Researcher: The target is a capsular polysaccharide biosynthesis protein, and the site is a patch of its helices and loops. The target sequence is: MKKLIVDLDGTLTQANTSDYRNVLPRLDVIEQLREYHQLGFEIVISTARNMRTYEGNVGKINIHTLPIITEWLDKHQVPYDEILVGKPWCGHDGFYIDDRAVRPSEFASMNLEEIHQLFEKEKSCS

The starting design is a 63-residue minibinder: NNETYDLGPDYRLILEASKKRLPDGSIKYYAHLFDKKTDDWLATIIFVVDKDGNVTLVSEIRN

Predicted complex (target, then binder):
Amino acid sequence: MKKLIVDLDGTLTQANTSDYRNVLPRLDVIEQLREYHQLGFEIVISTARNMRTYEGNVGKINIHTLPIITEWLDKHQVPYDEILVGKPWCGHDGFYIDDRAVRPSEFASMNLEEIHQLFEKEKSCS
Amino acid sequence: NNETYDLGPDYRLILEASKKRLPDGSIKYYAHLFDKKTDDWLATIIFVVDKDGNVTLVSEIRN
Repeated sequence: MKKLIVDLDGTLTQANTSDYRNVLPRLDVIEQLREYHQLGFEIVISTARNMRTYEGNVGKINIHTLPIITEWLDKHQVPYDEILVGKPWCGHDGFYIDDRAVRPSEFASMNLEEIHQLFEKEKSCS
Repeated sequence: NNETYDLGPDYRLILEASKKRLPDGSIKYYAHLFDKKTDDWLATIIFVVDKDGNVTLVSEIRN
């Protein structure tokens, strides 16, 4: 089994904060994601969208945010097999750390062998 | 790197170049079409410009 766990805002969407229905897609990332999906990777969208707005209330996110997410993903023909709302929000100045993560720009421009070399480099630092 | 173009009374276009390198030196572009009145996204046109300036339409994604 092989999965890609993919962020939404700033990863599949271009960075902006105004109109979720009309936000532009990061097409370089989405095109690469389609390639991986055709190679048999399962695609899981994992998003913190509106976690601040609804104070962590996933029930409200399911009602108010998730339909807008699915509409946008379908409109831009983003492949997905699962959507996980309720990803922990990093706050205003926080960030995620993970030894198996790549930046969206790296994902879009690098092949699988190059990405694996990034992970091997991280292992050598430990 | 996005450039905005006025396409008459009804439409605005945002043009961006793909950051991926194509093997033959061509550049892929994404042209995003918007309704000027509502700011609604209407479509994205994907095309490639080769090193000689020839334009090839790749696809279109409509709202």

How do they meet?

Modeller: The structures and binding effects here, however plausible, are predictions and not measurements. On one binder strand, K28 forms a salt bridge with target E31, Y30 engages target L27, D28 and E31, and H32 and F34 rest against target L24. On the next strand, W41 lies against target K75 and H76. In a binder loop, E16 and S18 hydrogen bond to target Q14 and D28 respectively.

Researcher: The first round mutates the binder from W to Q at position 41 and I to V at position 61. Is that an upgrade for binding?

Modeller: No, it's a predicted downgrade. Besides its packing, W41 makes a backbone hydrogen bond with target N22, while I61 only grazes the target. The variant has no reliable placement. Losing the broad tryptophan ring may hurt, but the two effects can't be separated.

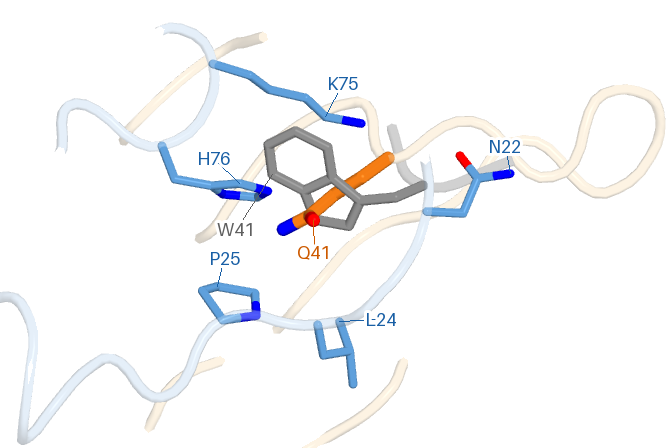
W to Q at position 41, with the old side chain gray, the new one orange and target residues, including K75 and H76, blue. Only one of the repeated predictions is pictured each time, with dashes for its possible hydrogen bonds; the text counts only contacts that most of the models share.

Researcher: Does K to M at position 20 favour binding or disfavour it?

Modeller: It disfavours it in the prediction. This strand lysine touches target D28 and A108, and with methionine the binder's position is uncertain. Methionine has similar reach but no charge, so a positive group may be useful near acidic D28.

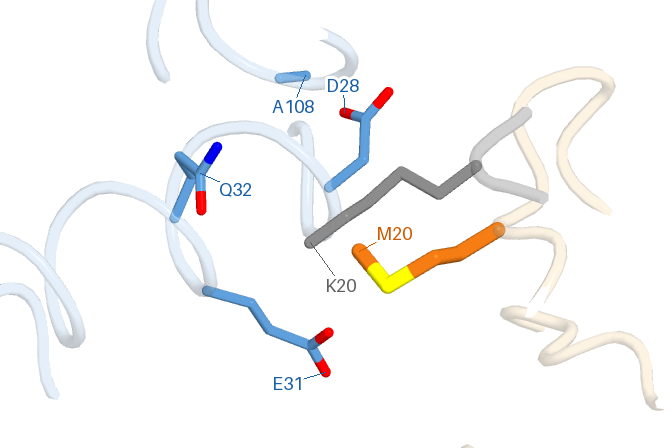
K to M at position 20, with target D28, E31, Q32 and A108.

Researcher: How would W to K at position 41, with N to Y at position 63, change engagement with the target?

Modeller: It weakens predicted engagement, so the starting design stays. Both W41 and the terminal loop residue N63 lean on target K75, and no dependable arrangement emerges without them. Both variants lacking the tryptophan fall behind, though neither isolates it.

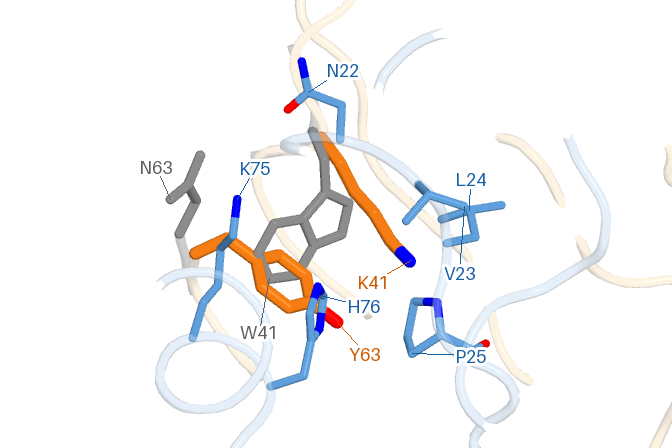
W to K at position 41 and N to Y at position 63, laid onto the earlier design's pose beside target K75 and H76.

Researcher: Is H to F at position 32, with S to Y at position 59, predicted to strengthen or weaken binding?

Modeller: It's predicted to strengthen it, and both mutations carry forward. H32 touches only target L24, whereas F32 covers L24, P25 and L27, a nonpolar patch suited to a phenyl ring. On another strand, S59 has no lasting contact, but Y59 lies against target R34 and hydrogen bonds to it and Q77. Binder E16 also gains contacts with target R26 and L27, while W41 leaves target K75. Either mutation could account for the gain.

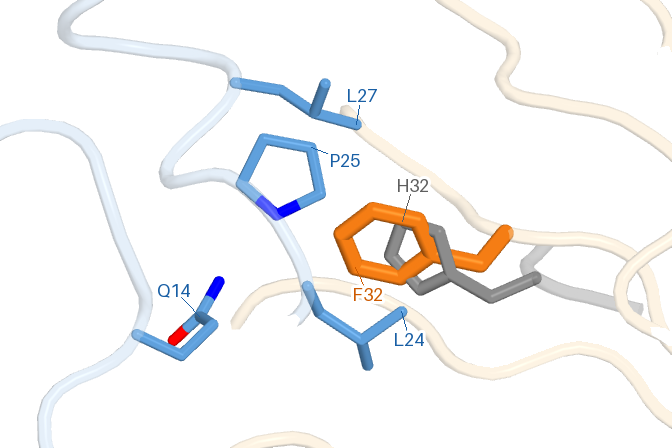
H to F at position 32, with target L24, P25 and L27.

Researcher: How's binding affected by I to N at position 61?

Modeller: Very negatively, by prediction. In the best design so far, I61 shares a strand with Y59 and rests against target Q77. Asparagine leaves the complex poorly defined. It is similar in size but polar, which suggests this spot needs nonpolar packing.

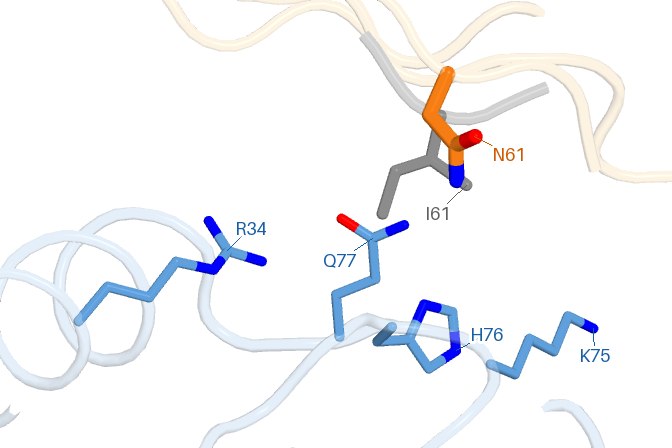
I to N at position 61, laid onto the earlier design's pose near target H76 and Q77.

Researcher: Does E to Q at position 16 represent an improvement in binding?

Modeller: No, a large predicted regression. From its loop, E16 hydrogen bonds to target Q14 and the backbone of L27 and D28, and touches R26 and L27. Glutamine gives no convincing bound structure. Although it removes a like charge near target D28, it probably accepts backbone hydrogen bonds less well than a carboxylate does.

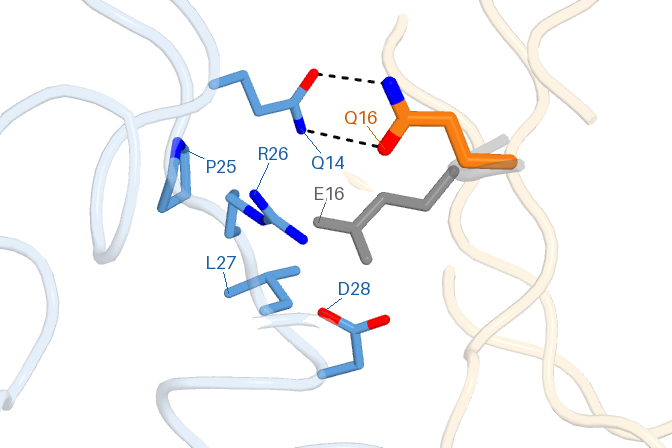
E to Q at position 16, with target Q14, R26, L27 and D28.

Researcher: Is E to F at position 16 an upgrade over the best design so far?

Modeller: No, it's a steep predicted downgrade, with no trustworthy placement. A phenyl ring can't make any of glutamate's side-chain hydrogen bonds. Together with glutamine, this suggests the loop benefits from the carboxylate itself.

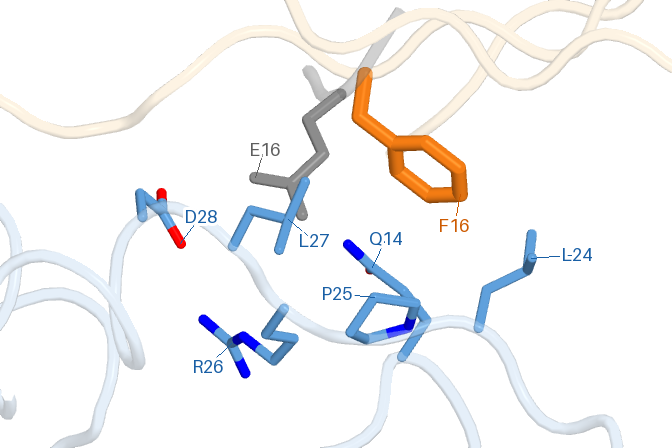
E to F at position 16, with target Q14, R26, L27 and D28.

Researcher: Does T to Q at position 44 favour binding or disfavour it?

Modeller: It strongly favours predicted binding, and it is kept. On the strand carrying W41, T44 touches target L27. Q44 keeps that contact and adds a hydrogen bond to target H76, plausibly because its amide reaches farther. Binder W41 regains target K75. Meanwhile E16 loses its contact with target R26 and its bonds to Q14 and the L27 backbone, so those seem dispensable here.

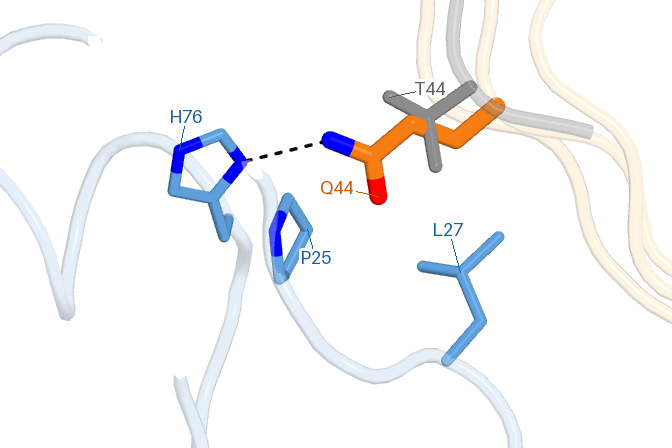
T to Q at position 44, with target P25, L27 and H76.

Researcher: How would I to Q at position 46 change the binder's engagement?

Modeller: It greatly weakens modelled engagement. I46, along the same strand, sits against target E31, and the glutamine variant has no clear docking position. Glutamate has a hydrocarbon stem beneath its charged tip, which may be why a nonpolar neighbour suits it.

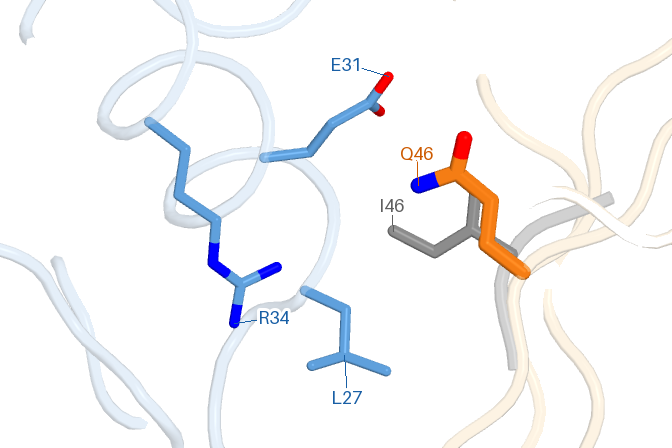
I to Q at position 46, with target L27, E31 and R34.

Researcher: Is Y to D at position 59, with I to D at position 61, predicted to strengthen or weaken binding?

Modeller: It's predicted to weaken it sharply. Y59 lies along target R34 and bonds to Q77, while I61 now touches target H76 and Q77. The variant can't be placed with confidence. Aspartate might seem a natural partner for arginine, but two short, charged side chains probably sacrifice too much packing. Their separate shares are unknown.

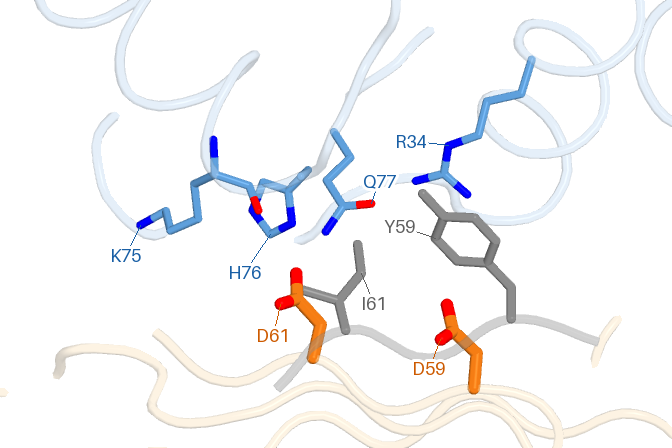
Y to D at position 59 and I to D at position 61, with target R34, H76 and Q77.

Researcher: How's binding affected by Y to T at position 30 together with A to Y at position 31?

Modeller: The computed effect is strongly negative. Y30 spans target L27, D28 and E31 and hydrogen bonds to E31, while A31 hardly reaches target L27. The new contacts are unresolved. Adjacent side chains on a strand point opposite ways, so a tyrosine moved along by one is unlikely to do the same job, though either mutation could be responsible.

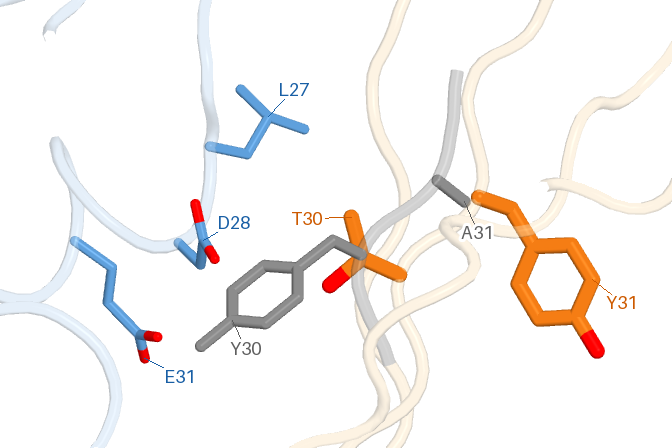
Y to T at position 30 and A to Y at position 31, laid onto the earlier design's pose near target L27, D28 and E31.

Researcher: Does Y to P at position 30 improve binding?

Modeller: No, it's a predicted regression. P30 still touches target L27 and D28 but loses both the packing and the hydrogen bond with E31. Proline also tends to disrupt strands. Binder N2 and E16 gain hydrogen bonds to target Q14, apparently without making up the loss.

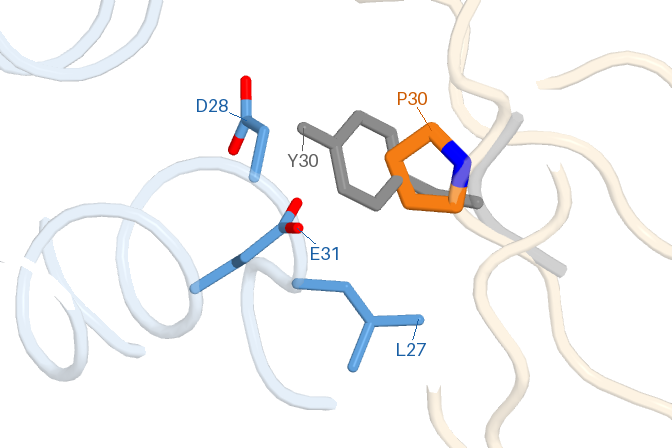
Y to P at position 30, with target L27, D28 and E31.

Researcher: Is F to H at position 32 an upgrade over the best design so far?

Modeller: No, it's a major predicted downgrade. This reversion isolates position 32 and supports a contribution from phenylalanine. Histidine touches the same target L24, P25 and L27, but its polar ring probably suits them less well. Binder Q44 also shifts its hydrogen bond from target H76 to R34.

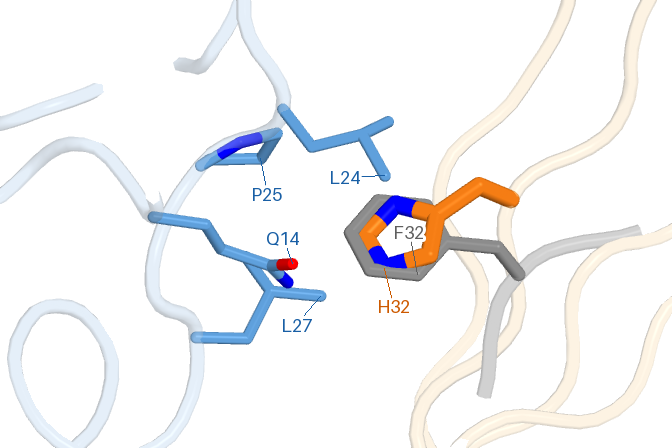
F to H at position 32, with target L24, P25 and L27.

Researcher: Does K to H at position 20 favour binding or disfavour it?

Modeller: It heavily disfavours predicted binding. K20 now hydrogen bonds to target Q32 and touches S109. Histidine keeps only the S109 contact, and binder Y30 loses its packing against target E31. Since methionine also does worse, lysine's combination of reach and a charged tip may be what matters.

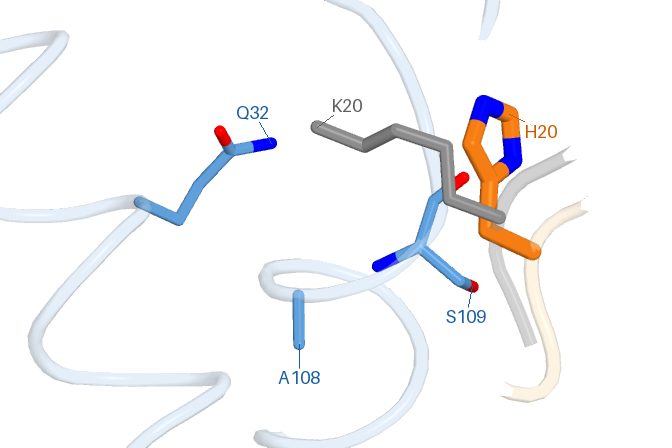
K to H at position 20, with target Q32, A108 and S109.

Researcher: How would Q to Y at position 44 change engagement?

Modeller: It's expected to weaken engagement greatly. Tyrosine retains the contact with target L27 and the bond to H76, and adds packing against P25 and H76, so its own contacts don't explain the result. Binder I61 loses target H76, hinting that the ring crowds it out.

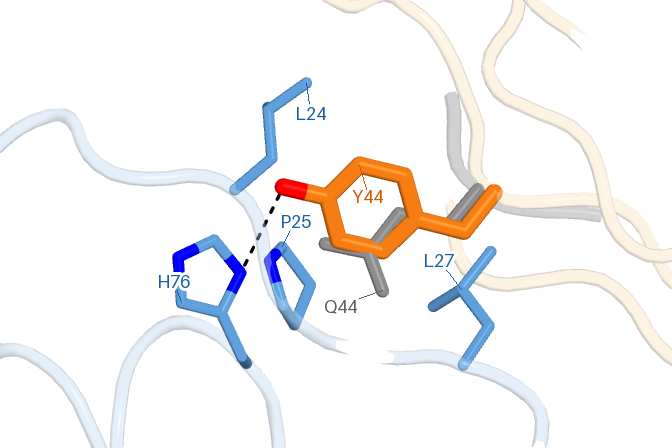
Q to Y at position 44, with target P25, L27 and H76.

Researcher: Is I to T at position 27 predicted to strengthen or weaken binding?

Modeller: It's predicted to strengthen it, and the mutation carries forward. Neither side chain at this binder strand position makes lasting contact with the target. Binder E16 recovers its bonds to target Q14 and the L27 backbone, and settles against L27. The effect may be indirect, but the contacts don't show how it arises.

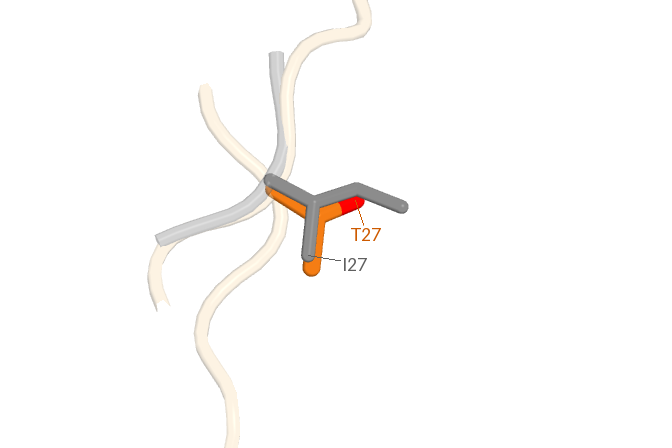
I to T at position 27, with no target residue close enough to be drawn.

Researcher: How's binding affected by I to V at position 61 on its own?

Modeller: Very negatively, in the prediction. Isoleucine reaches target H76 and Q77, while valine, one carbon smaller, reaches only Q77. Binder E16 also loses the contacts it has just recovered. Alongside the asparagine result, this suggests that both size and nonpolar character count here.

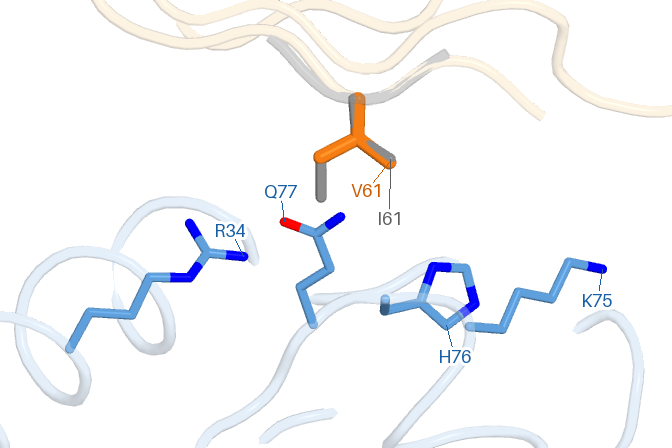
I to V at position 61, with target H76 and Q77.

Researcher: Does F to W at position 32, with N to Y at position 63, represent an improvement?

Modeller: No, a large regression in predicted binding. W32 covers the same target L24, P25 and L27 as phenylalanine. N63 only brushes target K75, whereas Y63 rests on K75 and H76 and bonds to H76. However, binder E16 loses its packing against target L27 and its bonds to the L27 and D28 backbone. The added bulk may shift the binder, but neither mutation can be singled out.

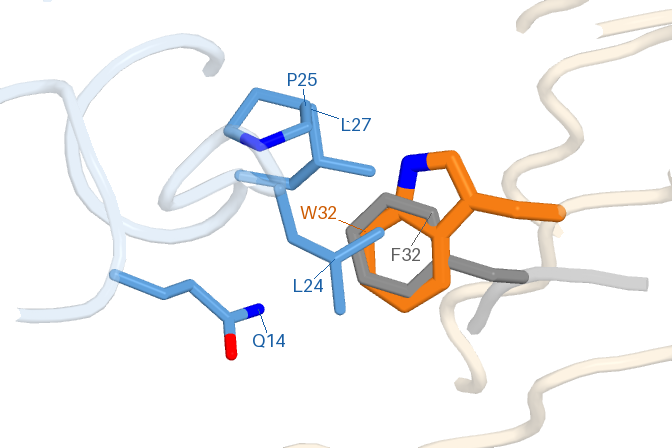
F to W at position 32, with target L24, P25 and L27.

Researcher: Which design is best overall?

Modeller: It combines I to T at position 27, H to F at position 32, T to Q at position 44 and S to Y at position 59. Its predicted binding is far better than the starting design's, and its interface is confidently modelled. Its sequence is: NNETYDLGPDYRLILEASKKRLPDGSTKYYAFLFDKKTDDWLAQIIFVVDKDGNVTLVYEIRN

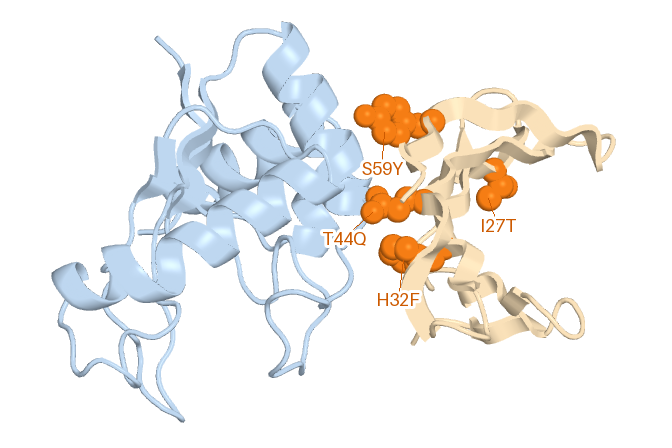
The whole final complex, with the target pale blue, the binder pale orange and side chains that differ from the start as orange spheres.

Researcher: What does this target want from a binder?

Modeller: The predictions favour closely fitted packing with well-placed hydrogen bonds. On the binder's strands, that means phenylalanine at 32 over target L24, P25 and L27, tyrosine at 30 and isoleucine at 46 against target E31, glutamine at 44 reaching target H76, and isoleucine at 61 against target H76 and Q77. Binder W41 and Y59 add aromatic contacts around target K75 and R34 respectively, though neither is tested alone.

They also favour glutamate at 16 beside the target backbone, lysine at 20 and, for unclear reasons, threonine at 27. They disfavour polar replacements at 32, 46 and 61, a shorter side chain at 61, proline at 30 and a bulky ring at 44, even where that ring adds contacts.